Editing a minibinder against a fungal tautomerase-like domain

The target is a tautomerase cis-CaaD-like domain-containing protein from the fungal order Pleosporales, and the sequence used here may be just one domain of it.

Target sequence: MPLWIIYHPPETFTSPTTKQALAAEITSIYTAASLPAFYVNVLFIPIPPSSFFIGGSNPPGQDSSKPWIRITIQNIARKIPNPVVRDRFLARVDQALKPYIQDAGYDWEYSVEETSRELWKIDGFVPPMPGSEAEREWVARNSPGEFERGRGGLL

The starting design is a 63-residue minibinder: ERNLKLEFEDDGDYVDVYVYDEDGDFLNKVWFKSSAPLLVYAEFYEKDGELVELYIDPADARR

A model of the two together, with the target as the first chain:
Amino acid sequence: MPLWIIYHPPETFTSPTTKQALAAEITSIYTAASLPAFYVNVLFIPIPPSSFFIGGSNPPGQDSSKPWIRITIQNIARKIPNPVVRDRFLARVDQALKPYIQDAGYDWEYSVEETSRELWKIDGFVPPMPGSEAEREWVARNSPGEFERGRGGLL
Amino acid sequence: ERNLKLEFEDDGDYVDVYVYDEDGDFLNKVWFKSSAPLLVYAEFYEKDGELVELYIDPADARR
């Protein structure tokens, strides 16, 4: 599952509609790569101004400092195999964030971690391998479900 | 490094990829959307536990 954790000052991302729109844009990055939509989790975590430090100082939030958005991204269901795919992915991330963060005038930083799919379960299932027939079924149903292991590329 | 053989079946929305080993024995079937990005990644385990990784150019399915 791609996991996006968006740490932000409480005065940013106050609109449920804005959060929904950004979450949908993030989800589209992965569904374009044939992941099931339900793999994508987006968490908005407000951080009190007193708990967020940049360069050892407390700049974000209510004190007329420019808001700072910090995003951690964990990709698990797909690997980035080369610099071309990497640059395309990062460009798509930038495109998704632009209307909601850059255009809002915020400072921002994200980093992407790739994690092992070997230690991953959803609803007690070991998820099907990339490109497997079982993965196609999970895409179509948009939910986890039982499958014959060979159809999921598993043994 | 293995020289796998791929056969493609395109139905307009999806491409099915039949994967064979060097001896012509069927290994597995994988899929991707016809609108997939430039390089498609797929993987599966063989019966002996060996991991097979595939990087597929979607253009190869248009023949």

The site combines helices and loops. The binder's strands meet a target loop running from Met129 to Ser132 and the following helix, which carries Glu133, Arg136 and Val139. They also reach the target's Ser34, Lys79, Pro81, Arg117 and the chain end around Leu155.

Every structure and outcome here comes from computer modelling, plausible but never checked by experiment. Each mutant carries one binder edit and is compared with the parent sequence, meaning the best design up to that point.

The first mutant has aspartate in place of Pro37, in a binder loop. Predicted affinity is higher. The proline only grazes the target's Ala32 and Arg88, and the aspartate makes no lasting contact, so the contacts don't explain the gain. Removing proline's ring may give the loop useful freedom. Asp37 joins the parent sequence.

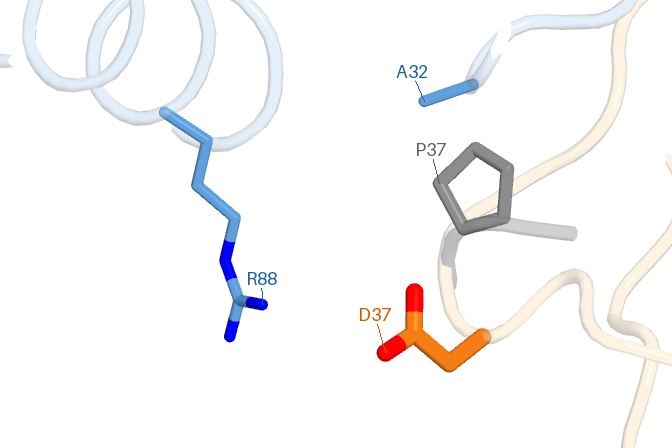
Aspartate in place of Pro37 near the target's Ala32 and Arg88, with the old side chain gray, the new one orange and target residues blue. Here and below, any dashes link polar atoms that lie close in one sampled model; only those that persist from model to model count as bonds in the text.

Tyrosine in place of Asp16, on the second strand, is predicted to weaken binding. The aspartate forms a salt bridge with the target's Arg136, despite lying near the like-charged Glu133. The mutant cannot be placed reliably on the target, which suggests that the salt bridge outweighs the repulsion.

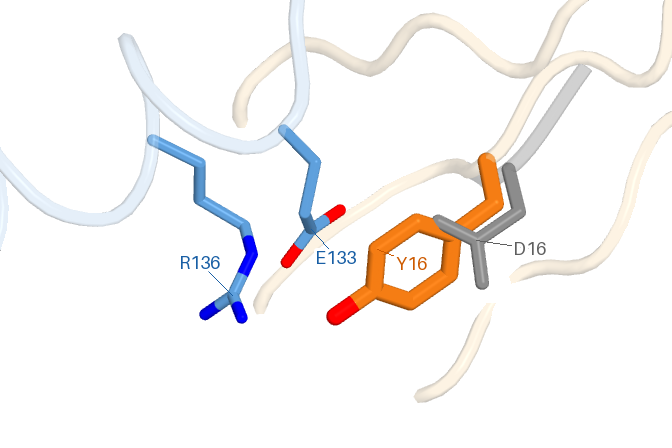
Tyrosine in place of Asp16, with the target's Glu133 and Arg136.

With alanine in place of Leu38, in the same loop as Asp37, the modelled interface deteriorates sharply. The leucine merely brushes the target's Arg88, yet the mutant's position becomes uncertain. So faint a contact hardly accounts for the loss.

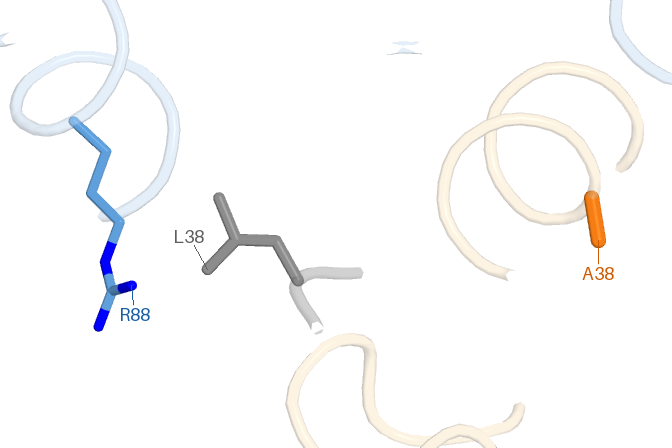
Alanine in place of Leu38, overlaid on the parent's pose, with the target's Arg88.

Leucine in place of Phe44, on the fourth strand, is expected to hurt badly. The phenylalanine only skims the target's Gly153, but without it the model finds no convincing arrangement. The ring may matter more to the binder's own packing than to the interface.

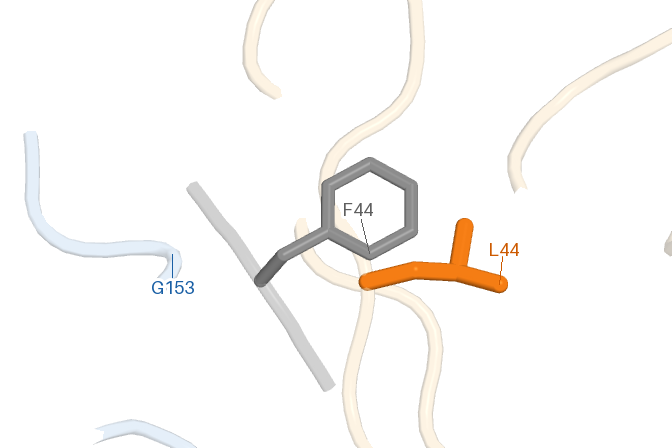
Leucine in place of Phe44, with the target's Gly153.

Next comes aspartate in place of Glu43, on the same strand, and predicted affinity is about unchanged. The glutamate makes a salt bridge with the target's Arg117 and rests against Met129 and Pro130. The shorter aspartate keeps only the backbone hydrogen bond to Pro130, so the side-chain contacts appear dispensable here. The parent sequence keeps Glu43.

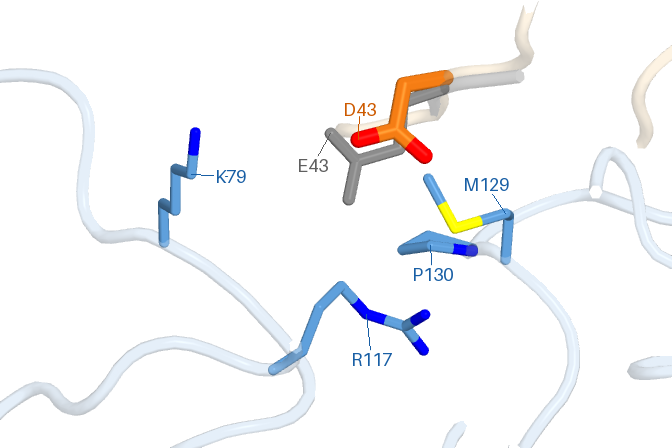
Aspartate in place of Glu43, with the target's Lys79, Arg117, Met129 and Pro130.

The mutant with valine in place of Phe44 is expected to be a much weaker binder. Again a marginal contact with the target's Gly153 gives way to an unreliable placement. Valine generally suits strands, but like leucine it is smaller than phenylalanine and not aromatic, so greasiness alone seems insufficient.

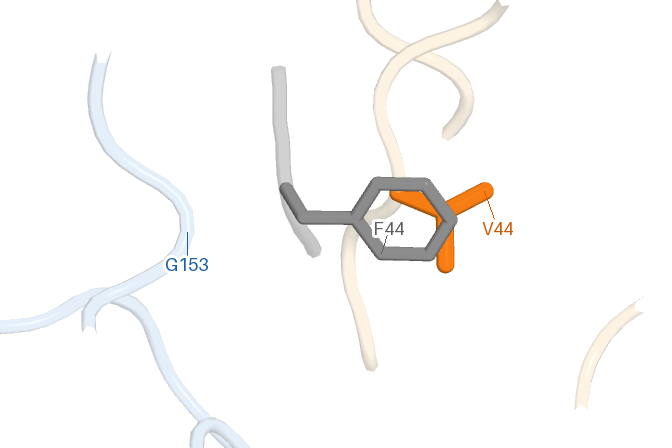
Valine in place of Phe44, overlaid on the parent's pose, with the target's Gly153.

For tyrosine in place of Asn28, on the third strand, predicted affinity is far lower. The asparagine has no persistent contact with the target, and the mutant has no dependable binding position, leaving the contacts silent on the cause.

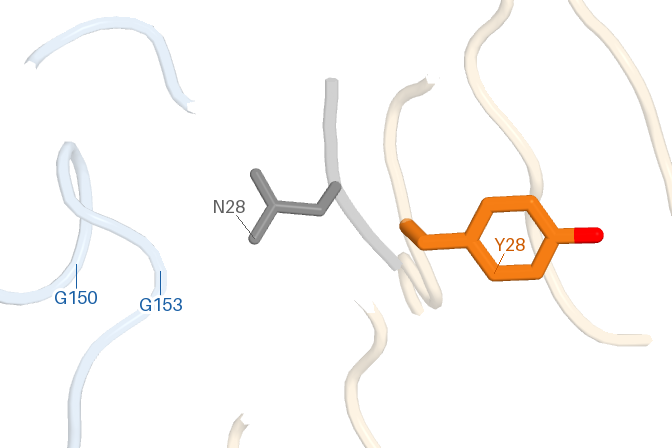
Tyrosine in place of Asn28, overlaid on the parent's pose, with the target's Gly150 and Gly153.

Phenylalanine in place of Trp31, further along that strand, is expected to hurt. The tryptophan nestles among the target's Ser34, Gly131, Ser132, Glu135, Arg136 and Val139, and hydrogen-bonds to the backbone of Gly131 and Ser132. The mutant's docking is uncertain. Phenylalanine has a smaller ring and no NH to donate, and either difference could matter.

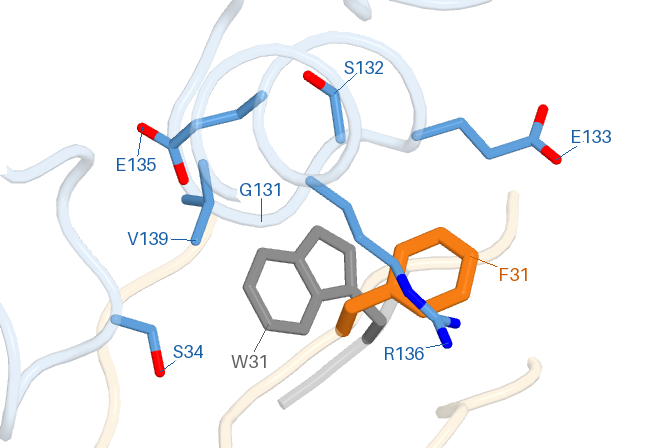
Phenylalanine in place of Trp31, with target residues including Ser34, Gly131, Ser132, Arg136 and Val139.

Next door, glycine in place of Val30 lowers predicted affinity. The valine lies against the target's Gly131, while the mutant settles into no trustworthy position. Glycine offers no side chain for that contact and may also loosen the strand that presents Trp31.

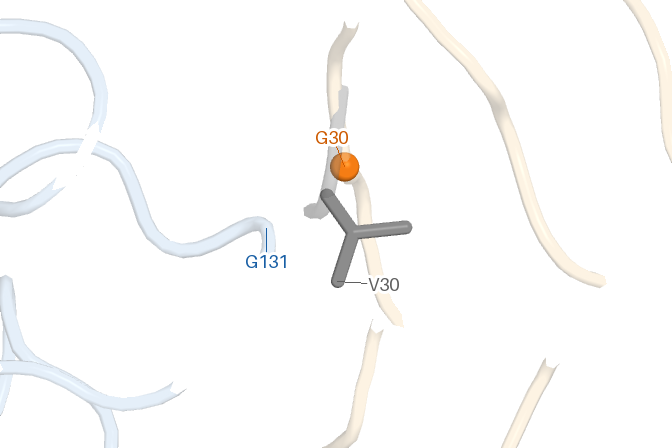
Glycine in place of Val30, with the target's Gly131.

Leucine in place of Asn28 is predicted to weaken binding greatly. As with tyrosine, there is no steady contact to lose and no reliable complex afterwards. Both replacements are larger and more hydrophobic, so the binder's own structure may prefer a small polar residue here.

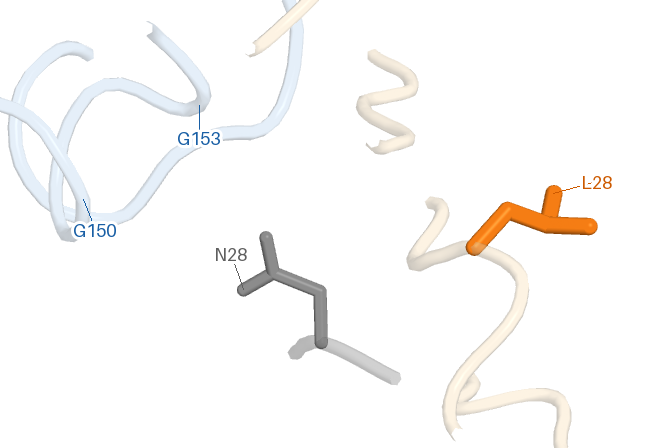
Leucine in place of Asn28, overlaid on the parent's pose, with the target's Gly150 and Gly153.

When serine stands in place of Tyr55, on the fifth strand, predicted affinity is much lower. The tyrosine leans on the target's Pro81, a common pairing of an aromatic face with a proline ring. Serine keeps a hydroxyl but lacks that surface, which may be why the model can no longer position the binder with confidence.

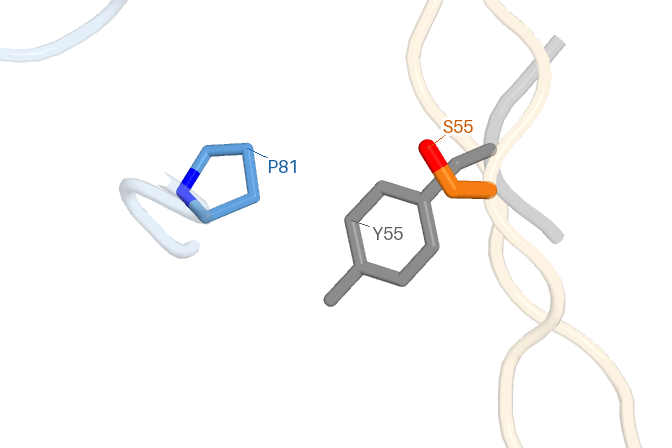
Serine in place of Tyr55, overlaid on the parent's pose, with the target's Pro81.

With aspartate in place of Glu46, on the fourth strand, the modelled interface improves greatly. The glutamate just reaches the target's Leu155, and the aspartate has no stable contact. Elsewhere, the binder's Trp31 loses its backbone-to-backbone hydrogen bond with Gly131 and its packing against Ser132. These changes don't explain the gain, which may be indirect. Asp46 is carried forward.

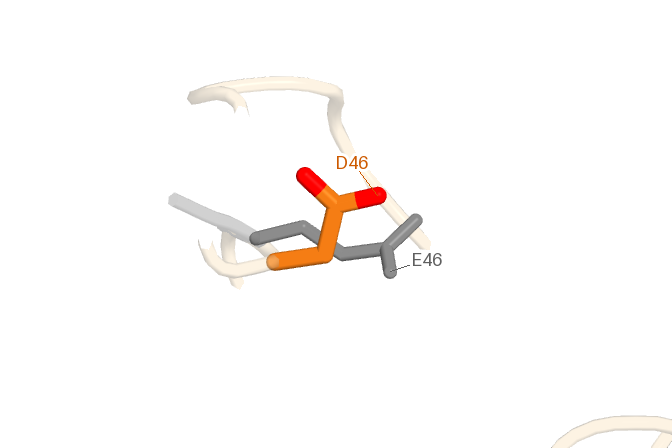
Aspartate in place of Glu46, with the old binder overlaid on the new pose and no target residue near enough to draw.

Alanine in place of Leu38 returns on this updated parent sequence, and is expected to give a weaker binder. The leucine now rests on the target's Ala32, Ala33 and Arg92, with a backbone hydrogen bond to Ala32. The alanine only grazes Arg88, and the binder shifts. Its Lys29 and Trp31 gain contacts near Glu133 and Gly131, but Lys33 and Asp37 lose hydrogen bonds to Ser34 and Ala32. In this setting, leucine seems to hold the loop against the target's helices.

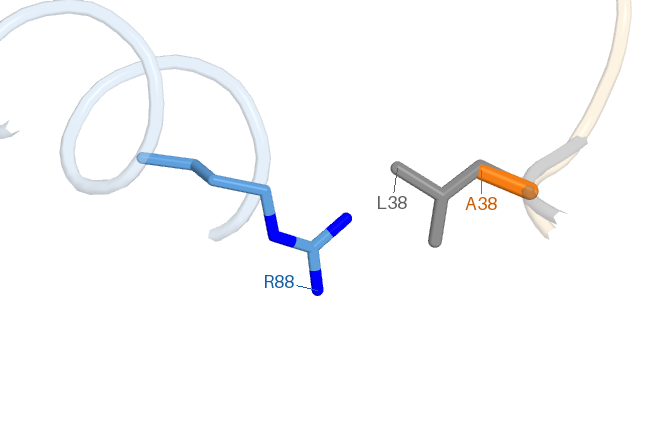
Alanine in place of Leu38, with the old binder overlaid on the new pose and the target's Arg88.

Arginine in place of Leu39, the next loop residue, is predicted to weaken binding severely. The leucine sits on the target's Val85, and the mutant's placement is doubtful. A positive charge is probably a poor match for a hydrophobic spot on a helix that also carries Arg88 and Arg92.

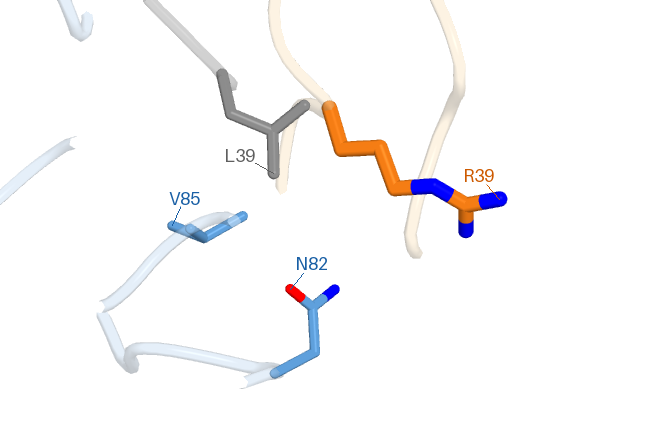
Arginine in place of Leu39, with the target's Asn82 and Val85.

Predicted affinity is far lower with leucine in place of Tyr14, on the second strand. The tyrosine lies against the target's Arg136, whereas the mutant yields no credible complex. Aromatic rings pair well with arginine's flat, charged end, an interaction that leucine likely cannot replace.

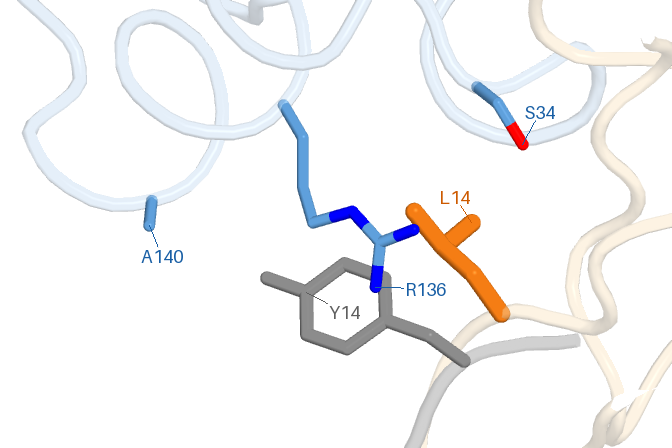
Leucine in place of Tyr14, overlaid on the parent's pose, with the target's Ser34, Arg136 and Ala140.

Phenylalanine in place of Leu39 is predicted to strengthen binding. Where leucine touches only the target's Val85, the ring covers Val84, Val85 and Arg88, and the binder's Asp37 gains a backbone hydrogen bond to Arg88. Together with the arginine mutant, this suggests that the patch favors a broad, uncharged side chain. Phe39 enters the parent sequence.

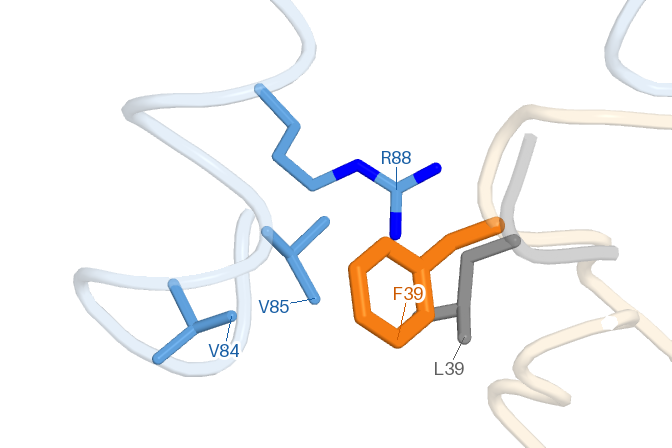
Phenylalanine in place of Leu39, with the target's Val84, Val85 and Arg88.

Alanine in place of Leu38, now beside Phe39, leaves predicted affinity essentially the same. The alanine gives up leucine's contacts with the target's Ile29 and Arg88, but keeps those with Ala32, Ala33 and Arg92, including the backbone hydrogen bond to Ala32. The binder's Asp37 switches a backbone hydrogen bond from Arg88 to Arg92. Phe39 may now secure the loop well enough that an edit that was costly twice is tolerated. Leu38 stays.

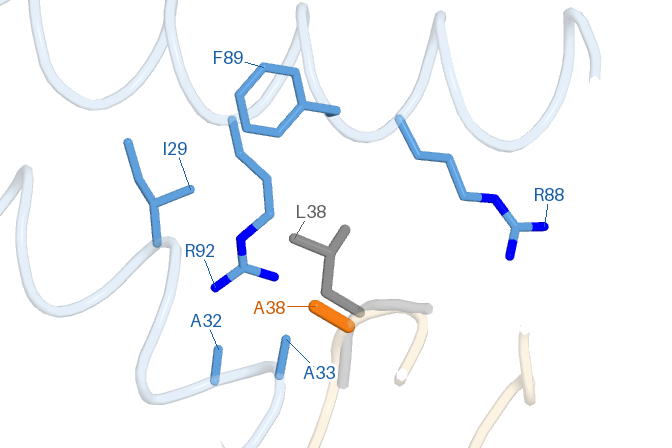
Alanine in place of Leu38, with the target's Ile29, Ala32, Ala33, Arg88, Phe89 and Arg92.

Tyrosine in place of Phe8, on the first strand, is expected neither to help nor to hurt. Neither ring makes sustained contact with the target, and the added hydroxyl seems easily accommodated. The parent sequence keeps Phe8.

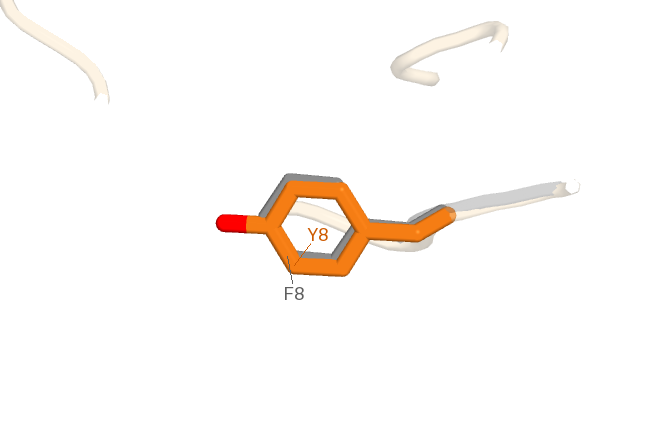
Tyrosine in place of Phe8, with no target residue near enough to draw.

The best design overall carries Asp37, Phe39 and Asp46. It is expected to be a much stronger binder than the starting design, and its interface is modelled with confidence.

Final sequence: ERNLKLEFEDDGDYVDVYVYDEDGDFLNKVWFKSSADLFVYAEFYDKDGELVELYIDPADARR

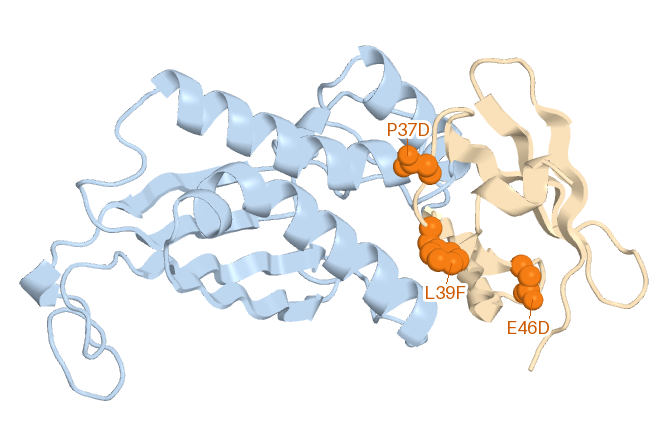
The final complex, with the target pale blue, the binder pale orange and the side chains that differ from the start as orange spheres.

Around the target's Gly131 and Arg136, the predictions favor tryptophan at binder position 31, supported by valine at 30, with an aromatic ring at 14 and an acid at 16 to meet the arginine. The target's Pro81 is best served by tyrosine at 55. The binder's Glu43 and Tyr45 cover the region around Met129, though position 43 tolerates a shorter acid.

Against the target's helices bearing Ala32 and Val85, the predictions favor phenylalanine at 39 and leucine at 38, where alanine is tolerated only once Phe39 is present. Acids complement the arginines there: in the final model, the binder's Asp37 pairs with the target's Arg92, and its Asp57 with Arg88.

The predictions disfavor arginine at 39, glycine at 30 and smaller replacements for the rings at 14, 31 and 55. They also favor Asn28, Phe44 and Asp46, which have little or no direct contact, so a position should not be assumed free to change just because it hardly meets the target.